# Mutating a nanobody against ribosomal protein uL29

The target is the bacterial large ribosomal subunit protein uL29.

Target sequence: MKASEARNKTVDELREELLNLRREQFNLRMQQGTGQLAKPAQVKVARRAIARIKTVLNEMAKAGNKA

Starting nanobody, numbered sequentially along the chain: QVQLQESGGGLVQAGGSLRLSCAASGRTSGIHRMGWYRQAPGKERELVATIYRIGLSEYADSVRGRFTIARDNAKNTVYLQMNSLNPEDTAVYYCNADVYNPATGSYEDYWGQGTQVTVSS

Folding the sequences together gives this model.
């Protein structure tokens, strides 16, 4: 997964997706805690996606590209 | 409800390429994530590649560098370009869509019927 794929998006689109990903992550953690996790690979996928969006948002803030 | 239709599977020689497509129809605006899983005979279904609505993608280690996932949001279609195929890639490939259901607060999976990919040596 590459941060460059996210740089074509607005700050608002990235923030909305971050909220969606955090909701997915919470749901996956609940499934894992109850032994109901059917797709364990998605735990790592969601974590990496969150990290990449945070990286892009931080890069946009450092470049002075504030909305 | 979301329906998924795969296409593009088939028989190919080792070293060759195939491109899979998966078109989503129905209530597609709620789709959070799309991707591909595969299942070889006698094995568990495994993640191949996934892509979020905004275009962020992730791959299984075994296919990284050889497979590319792309999403056309206007067509509600996801593509899997498979290059440098080897016989170990032989499997039924399933399209998957994950949809957030606000009524239940949970994510619901939808699956295609699968398309066979066979790589001969």
């Amino acid at each position: 997964m590459k941060a460059s794929e996210a740089r074509n998006k607005t700050v608002d689109e990235l923030r909305e997706e971050l909220l969606n990903l955090r909701r997915e992550q919470f749901n996956l953690r609940m499934q894992q805690g109850t032994g109901q996790l059917a797709k364990p690979a998605q735990v790592k996928v969601a974590r990496r996606a969150i990290a990449r969006i945070k990286t892009v948002l931080n890069e946009m803030a450092k470049a002075g590209n504030k909305a | 409800q979301v329906q998924l239709q795969e296409s593009g599977g088939g028989l190919v020689q080792a070293g060759g390429s195939l491109r899979l497509s998966c078109a989503a129809s129905g209530r597609t605006s709620g789709i959070h994530r799309m991707g591909w899983y595969r299942q070889a005979p006698g094995k568990e279904r495994e993640l191949v590649a996934t892509i979020y609505r905004i275009g962020l993608s992730e791959y299984a280690d075994s296919v990284r560098g050889r497979f590319t996932i792309a999403r056309d949001n206007a067509k509600n279609t996801v593509y899997l370009q498979m290059n440098s195929l080897n016989p170990e890639d032989t499997a039924v490939y399933y399209c998957n869509a994950d949809v957030y259901n606000p009524a239940t607060g949970s994510y619901e999976d939808y699956w295609g019927q699968g398309t066979q990919v066979t790589v001969s040596s």

All structures and effects on binding described here are computed predictions, not laboratory measurements.

1. The first candidate carries S57N in the nanobody's CDR2, a mutation predicted to be tolerated. Serine pairs its backbone with that of target M1, while asparagine also hydrogen-bonds to the M1 backbone and uses its own backbone to reach target R52. Binder L56 gains contact with that arginine, and binder W111 loses contact with target K39. The exchanges appear to balance, and the starting design remains the reference, the best design so far and the basis for the next candidate.

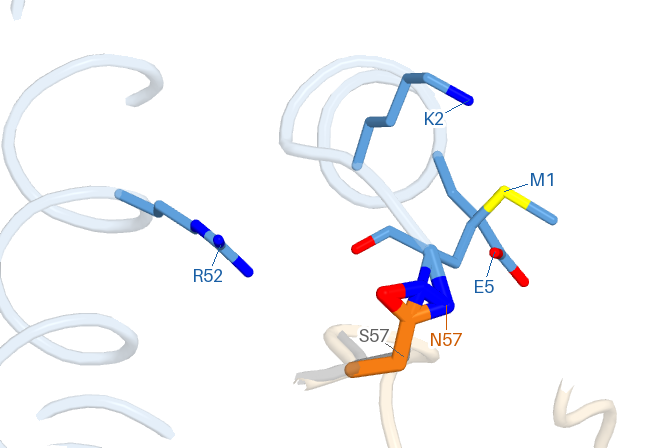
S57N beside target M1, K2, E5 and R52, with the old side chain in gray, the new one in orange and target residues in blue. Dashes in these pictures mark polar contacts in a single prediction; the text counts only contacts that most of the models share.

2. G105K, in CDR3, is predicted to be neutral. Glycine only grazes target N27, and lysine finds no lasting partner on the target, which probably explains why the added bulk and charge matter so little. The reference stands.

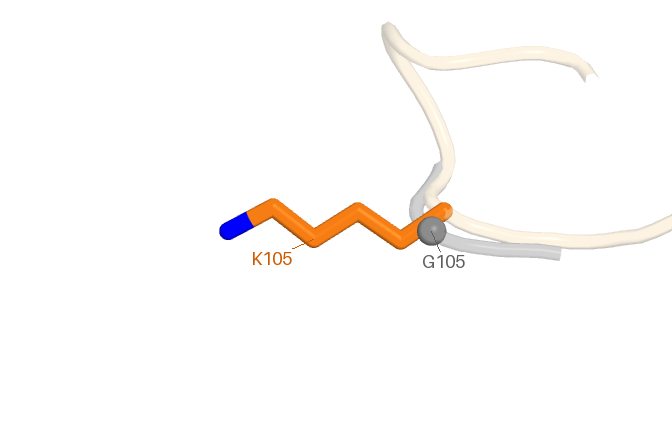
G105K, with no target residue near enough to be drawn.

3. Also in CDR3, Y107Q is predicted to be tolerated. Tyrosine rests against target R23, E24 and N27, with hydrogen bonds to R23 and to the backbone of N20 and E24. Glutamine retains only the N27 contact, suggesting that the tyrosine's hydrogen bonds bring little net benefit. The mutation is not kept.

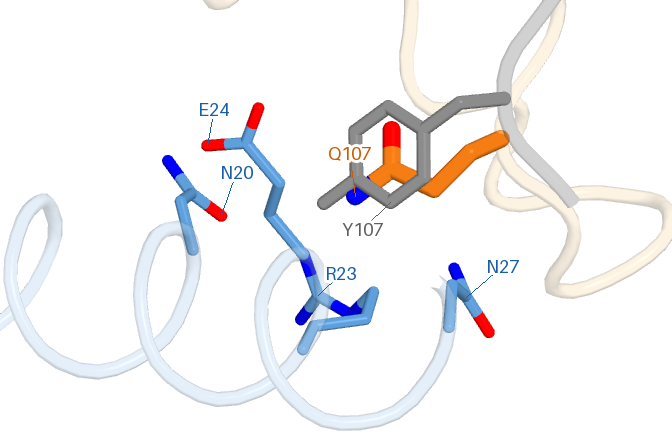
Y107Q with target N20, R23, E24 and N27.

4. The CDR2 mutation Y52R leaves predicted binding about the same. Tyrosine covers target L21, E24 and V45 and hydrogen-bonds to E24. Arginine keeps the L21 contact and forms a salt bridge with E24, while binder H32 loses its packing against that glutamate. The new charge pair may repay the lost packing, and the reference keeps its tyrosine.

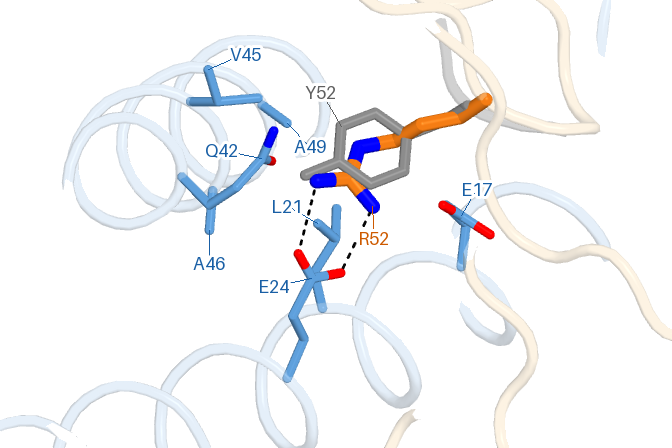
Y52R among target residues including L21, E24 and V45.

5. Shortening an acidic CDR2 side chain with E58D is predicted to be advantageous. Glutamate lies against target V45 and R48 and forms a salt bridge with R48. Aspartate still touches V45 but pairs with both R48 and R52 of the target, and binder I54 gains contact with target L14. The shorter side chain seems to place its charge better near these arginines, which lie a helical turn apart. This candidate becomes the reference.

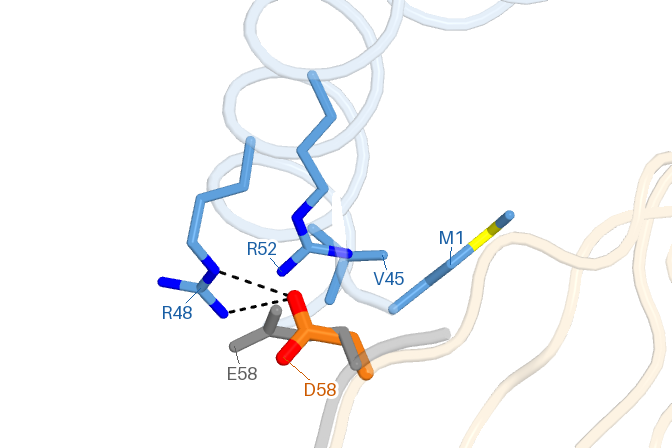
E58D with target M1, V45, R48 and R52.

6. I54L, in CDR2, is predicted to be tolerated. Both isomers touch target K9 and E17, but leucine exchanges target L14 for E13. Salt bridges appear between binder R53 and target E17 and between binder D98 and target K39, while binder Y37, N96 and W111 lose contacts with K39. The rearrangement brings no clear gain, so isoleucine stays.

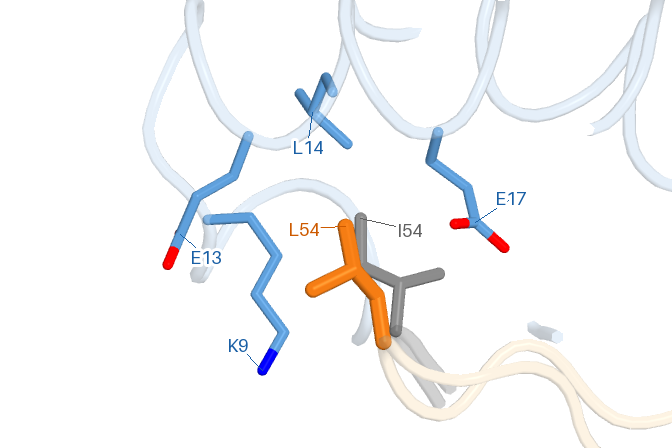
I54L with target K9, E13, L14 and E17.

7. The next candidate, D58M, is predicted to be damaging. Methionine spreads over target V45, R48, A49 and R52, but it cannot form aspartate's salt bridges with the arginines. Complementary charge appears to be worth more here than broader nonpolar contact, and the reference retains aspartate.

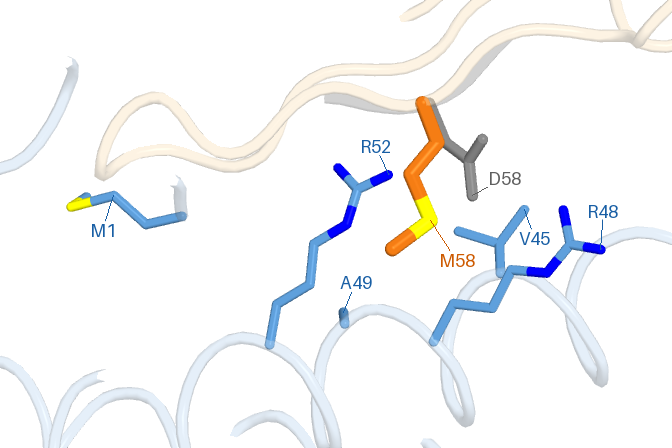
D58M with target M1, V45, R48, A49 and R52.

8. Removing a CDR2 side chain with L56G is predicted to be severely damaging. Leucine sits against a hydrophobic patch formed by target M1, A49 and I53. With glycine, the nanobody cannot be placed reliably on the target, so there are no new contacts to compare. Loss of a nonpolar anchor is a likely cause, perhaps compounded by a more flexible loop. The candidate is dropped.

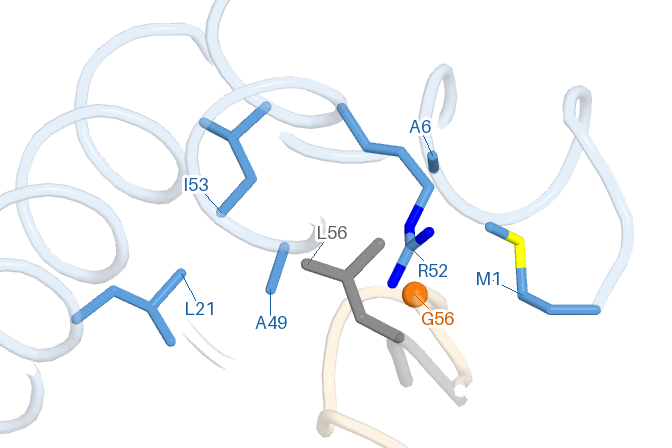
L56G with nearby target residues including M1, A49 and I53.

9. S57P is predicted to be neutral. In the current reference, serine reaches target R52 through a backbone hydrogen bond, and proline preserves that bond. An interaction made by the main chain plausibly leaves some freedom in the choice of side chain. The reference is unchanged.

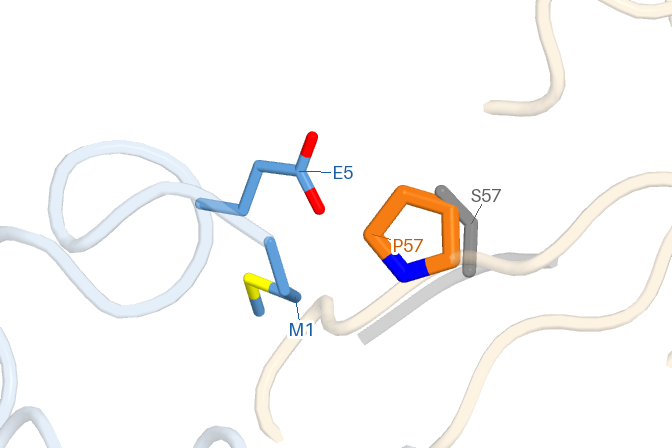
S57P with target M1 and E5.

10. Replacing the binder's Y52 through Y52M is predicted to be tolerated. Tyrosine here contacts target L21, E24, V45 and A49 and hydrogen-bonds to E24, whereas methionine touches E17 and L21. Among other shifts, binder R53 gains salt bridges with target E16 and E17. As with arginine at this position, new charge pairs may offset lost packing. The mutation is not carried forward.

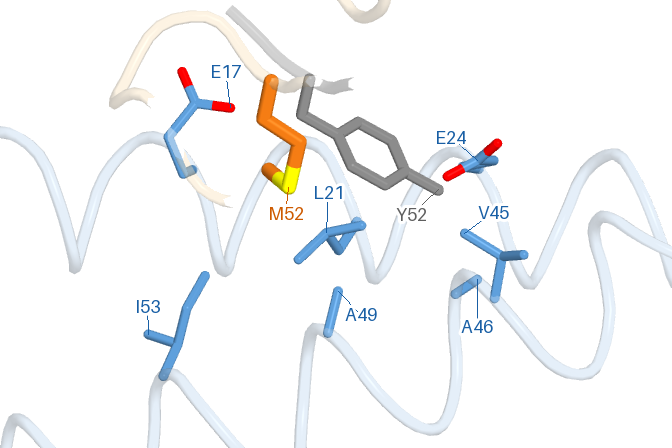
Y52M among target residues including E17, L21, E24, V45 and A49.

11. Y107F, which removes a hydroxyl group in CDR3, is predicted to be advantageous. Phenylalanine keeps the ring against target R23, E24 and N27 but gives up the hydrogen bonds to the backbone of N20 and E24. Elsewhere, binder H32 gains target L21, binder L56 gains target E5, and binder I54 trades target L14 for I53. The hydroxyl may not repay the cost of leaving water, or its removal may let the nanobody settle more favorably. This candidate is the new reference.

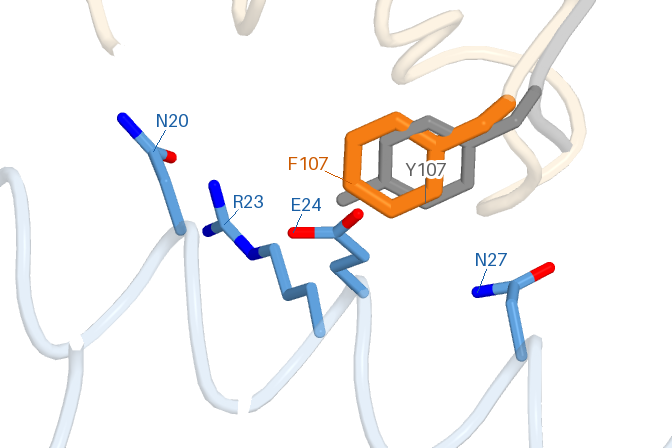
Y107F with target N20, R23, E24 and N27.

12. Made again on this reference, I54L is predicted to be severely damaging. Isoleucine now contacts target K9, E17 and I53, while the leucine candidate has no dependable binding orientation and is discarded. The same mutation is tolerated before Y107F is introduced, so its effect depends on the rest of the sequence. Side-chain shape may matter more once this position reaches target I53, although the contacts cannot establish that.

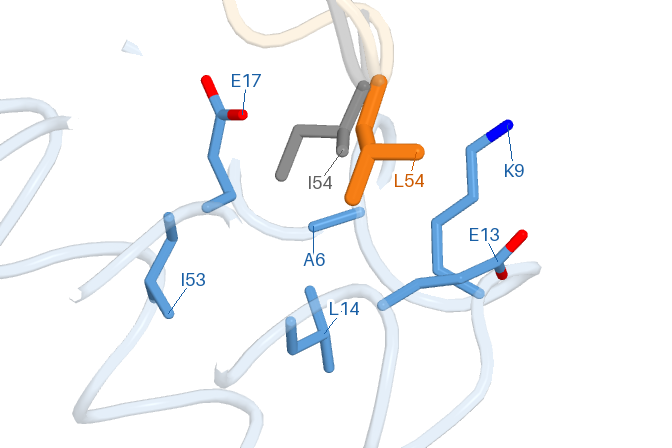
I54L laid onto the earlier design's pose, with target residues including K9, E17 and I53.

13. In CDR3, Y100R is predicted to be damaging. Tyrosine leans on target R23. Arginine does so too, but it brings a second positive charge close to the first. Repulsion is the likely explanation, and a new backbone hydrogen bond between binder S57 and target M1 does not rescue the candidate. Tyrosine is retained.

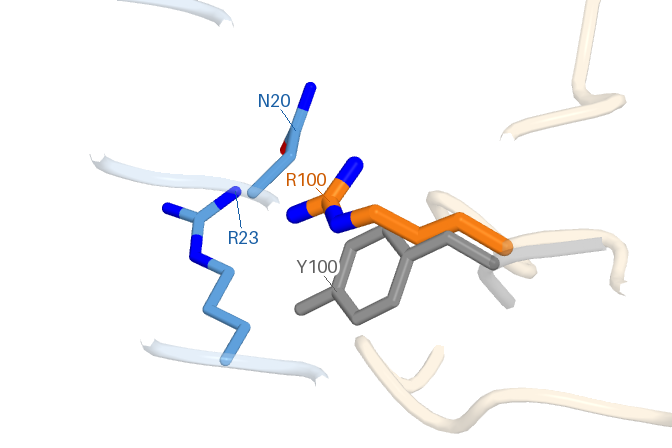
Y100R with target N20 and R23.

14. The mutation D58T is predicted to be damaging. Aspartate in this reference touches target M1 and V45 and forms a salt bridge with R48, whereas threonine keeps only V45. Binder T50 also loses target V45, and binder L56 loses target E5 and A6. Together with the methionine result, this points to a preference for negative charge at position 58, and the reference stands.

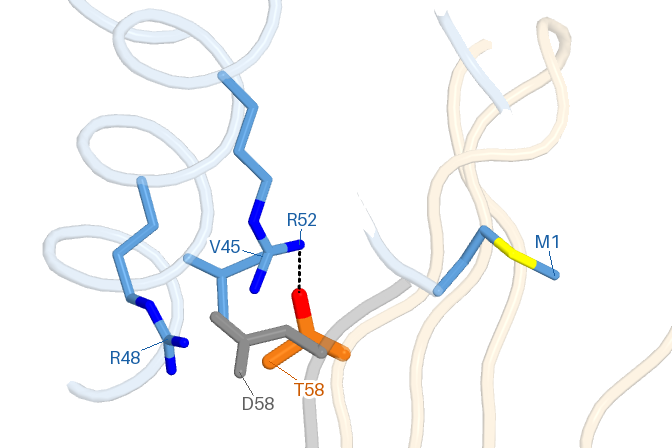
D58T with target M1, V45, R48 and R52.

15. Exchanging one ring for another, F107H is predicted to be damaging. Phenylalanine spans target R23, E24 and N27, but histidine touches only E24, and binder L56 and S57 lose their contacts with target E5. The smaller, more polar ring seems to suit this surface less well. Since glutamine earlier matches tyrosine despite less packing, contact area alone is unlikely to be the whole explanation. Phenylalanine stays.

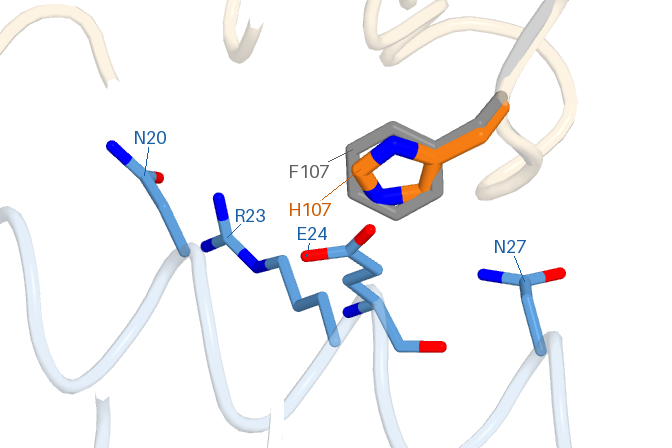
F107H with target N20, R23, E24 and N27.

16. The CDR1 mutation R33Y is predicted to be advantageous. Arginine forms a salt bridge with target E24 and a hydrogen bond with Q42, but it sits near the positive charge of target K39. Tyrosine lies against E24 and Q42 and hydrogen-bonds to K39. Binder Y52 takes over from Y37 in bonding to target Q42, binder D109 gains packing against K39, and binder D98 no longer crowds the like charge of E24. Relief of repulsion plausibly outweighs the lost salt bridge, and the candidate becomes the reference.

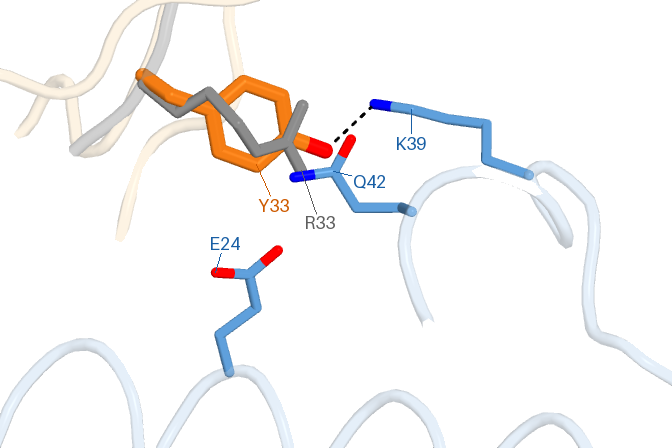
R33Y with target E24, K39 and Q42.

17. S57E is predicted to be tolerated. Serine now hydrogen-bonds to target E5 through both side chain and backbone. Glutamate instead puts a like charge near E5 and directs its backbone bond to target R52, which also gains packing from binder L56 and a salt bridge from binder D58. Gains and losses appear to cancel, leaving the reference as it is.

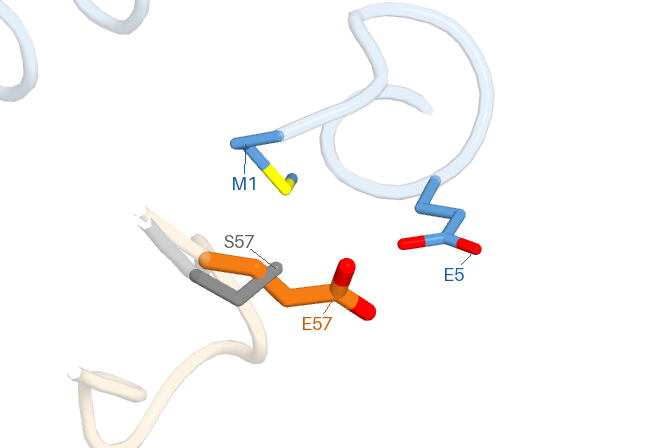
S57E with target M1 and E5.

18. L56N, in CDR2, is predicted to be severely damaging. Leucine nestles against target E5, A6, A49 and I53, whereas the asparagine candidate yields no trustworthy model of the complex. Asparagine is similar in size to leucine but polar, so this result and the glycine result together suggest a need for hydrophobic bulk. Leucine is kept.

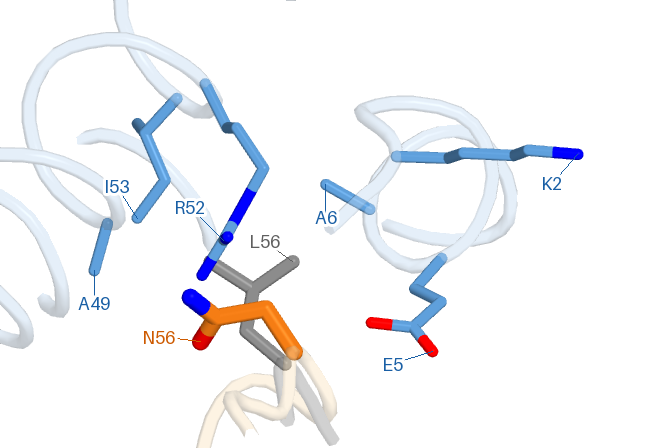
L56N laid onto the earlier design's pose, with target residues including E5, A6, A49 and I53.

The best design overall is candidate 16, which combines E58D, Y107F and R33Y. It is predicted to be a far better binder than the starting nanobody, with moderate confidence in the modelled interface.

Final sequence: QVQLQESGGGLVQAGGSLRLSCAASGRTSGIHYMGWYRQAPGKERELVATIYRIGLSDYADSVRGRFTIARDNAKNTVYLQMNSLNPEDTAVYYCNADVYNPATGSFEDYWGQGTQVTVSS

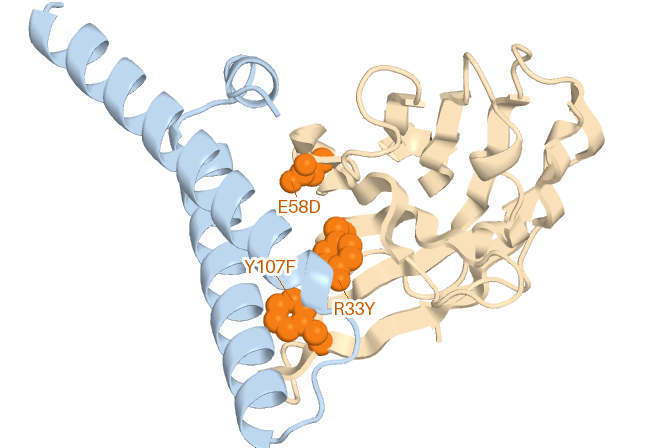
The whole final complex, with the target in pale blue, the binder in pale orange and the side chains that differ from the start as orange spheres.

Against this target, the predictions favor a hydrophobic anchor in CDR2, with binder L56 against target A6, A49 and I53, and isoleucine at binder position 54 beside target K9, L14 and E17. They favor a short acidic side chain at position 58, facing target R48. They also favor uncharged aromatic rings at three binder positions: F107 across target R23, E24 and N27, Y100 against target R23, and Y33 between target E24, K39 and Q42. Binder positions 52, 57 and 105 accept the substitutions tried without a predicted gain.

The changes to avoid, according to the predictions, are removing the side chain at 56 or making it polar, losing the negative charge at 58, placing a positive charge at 100, and replacing F107 with histidine. Even the conservative I54L is strongly disfavored once F107 is present, so a mutation tolerated in one reference needs checking again in the next.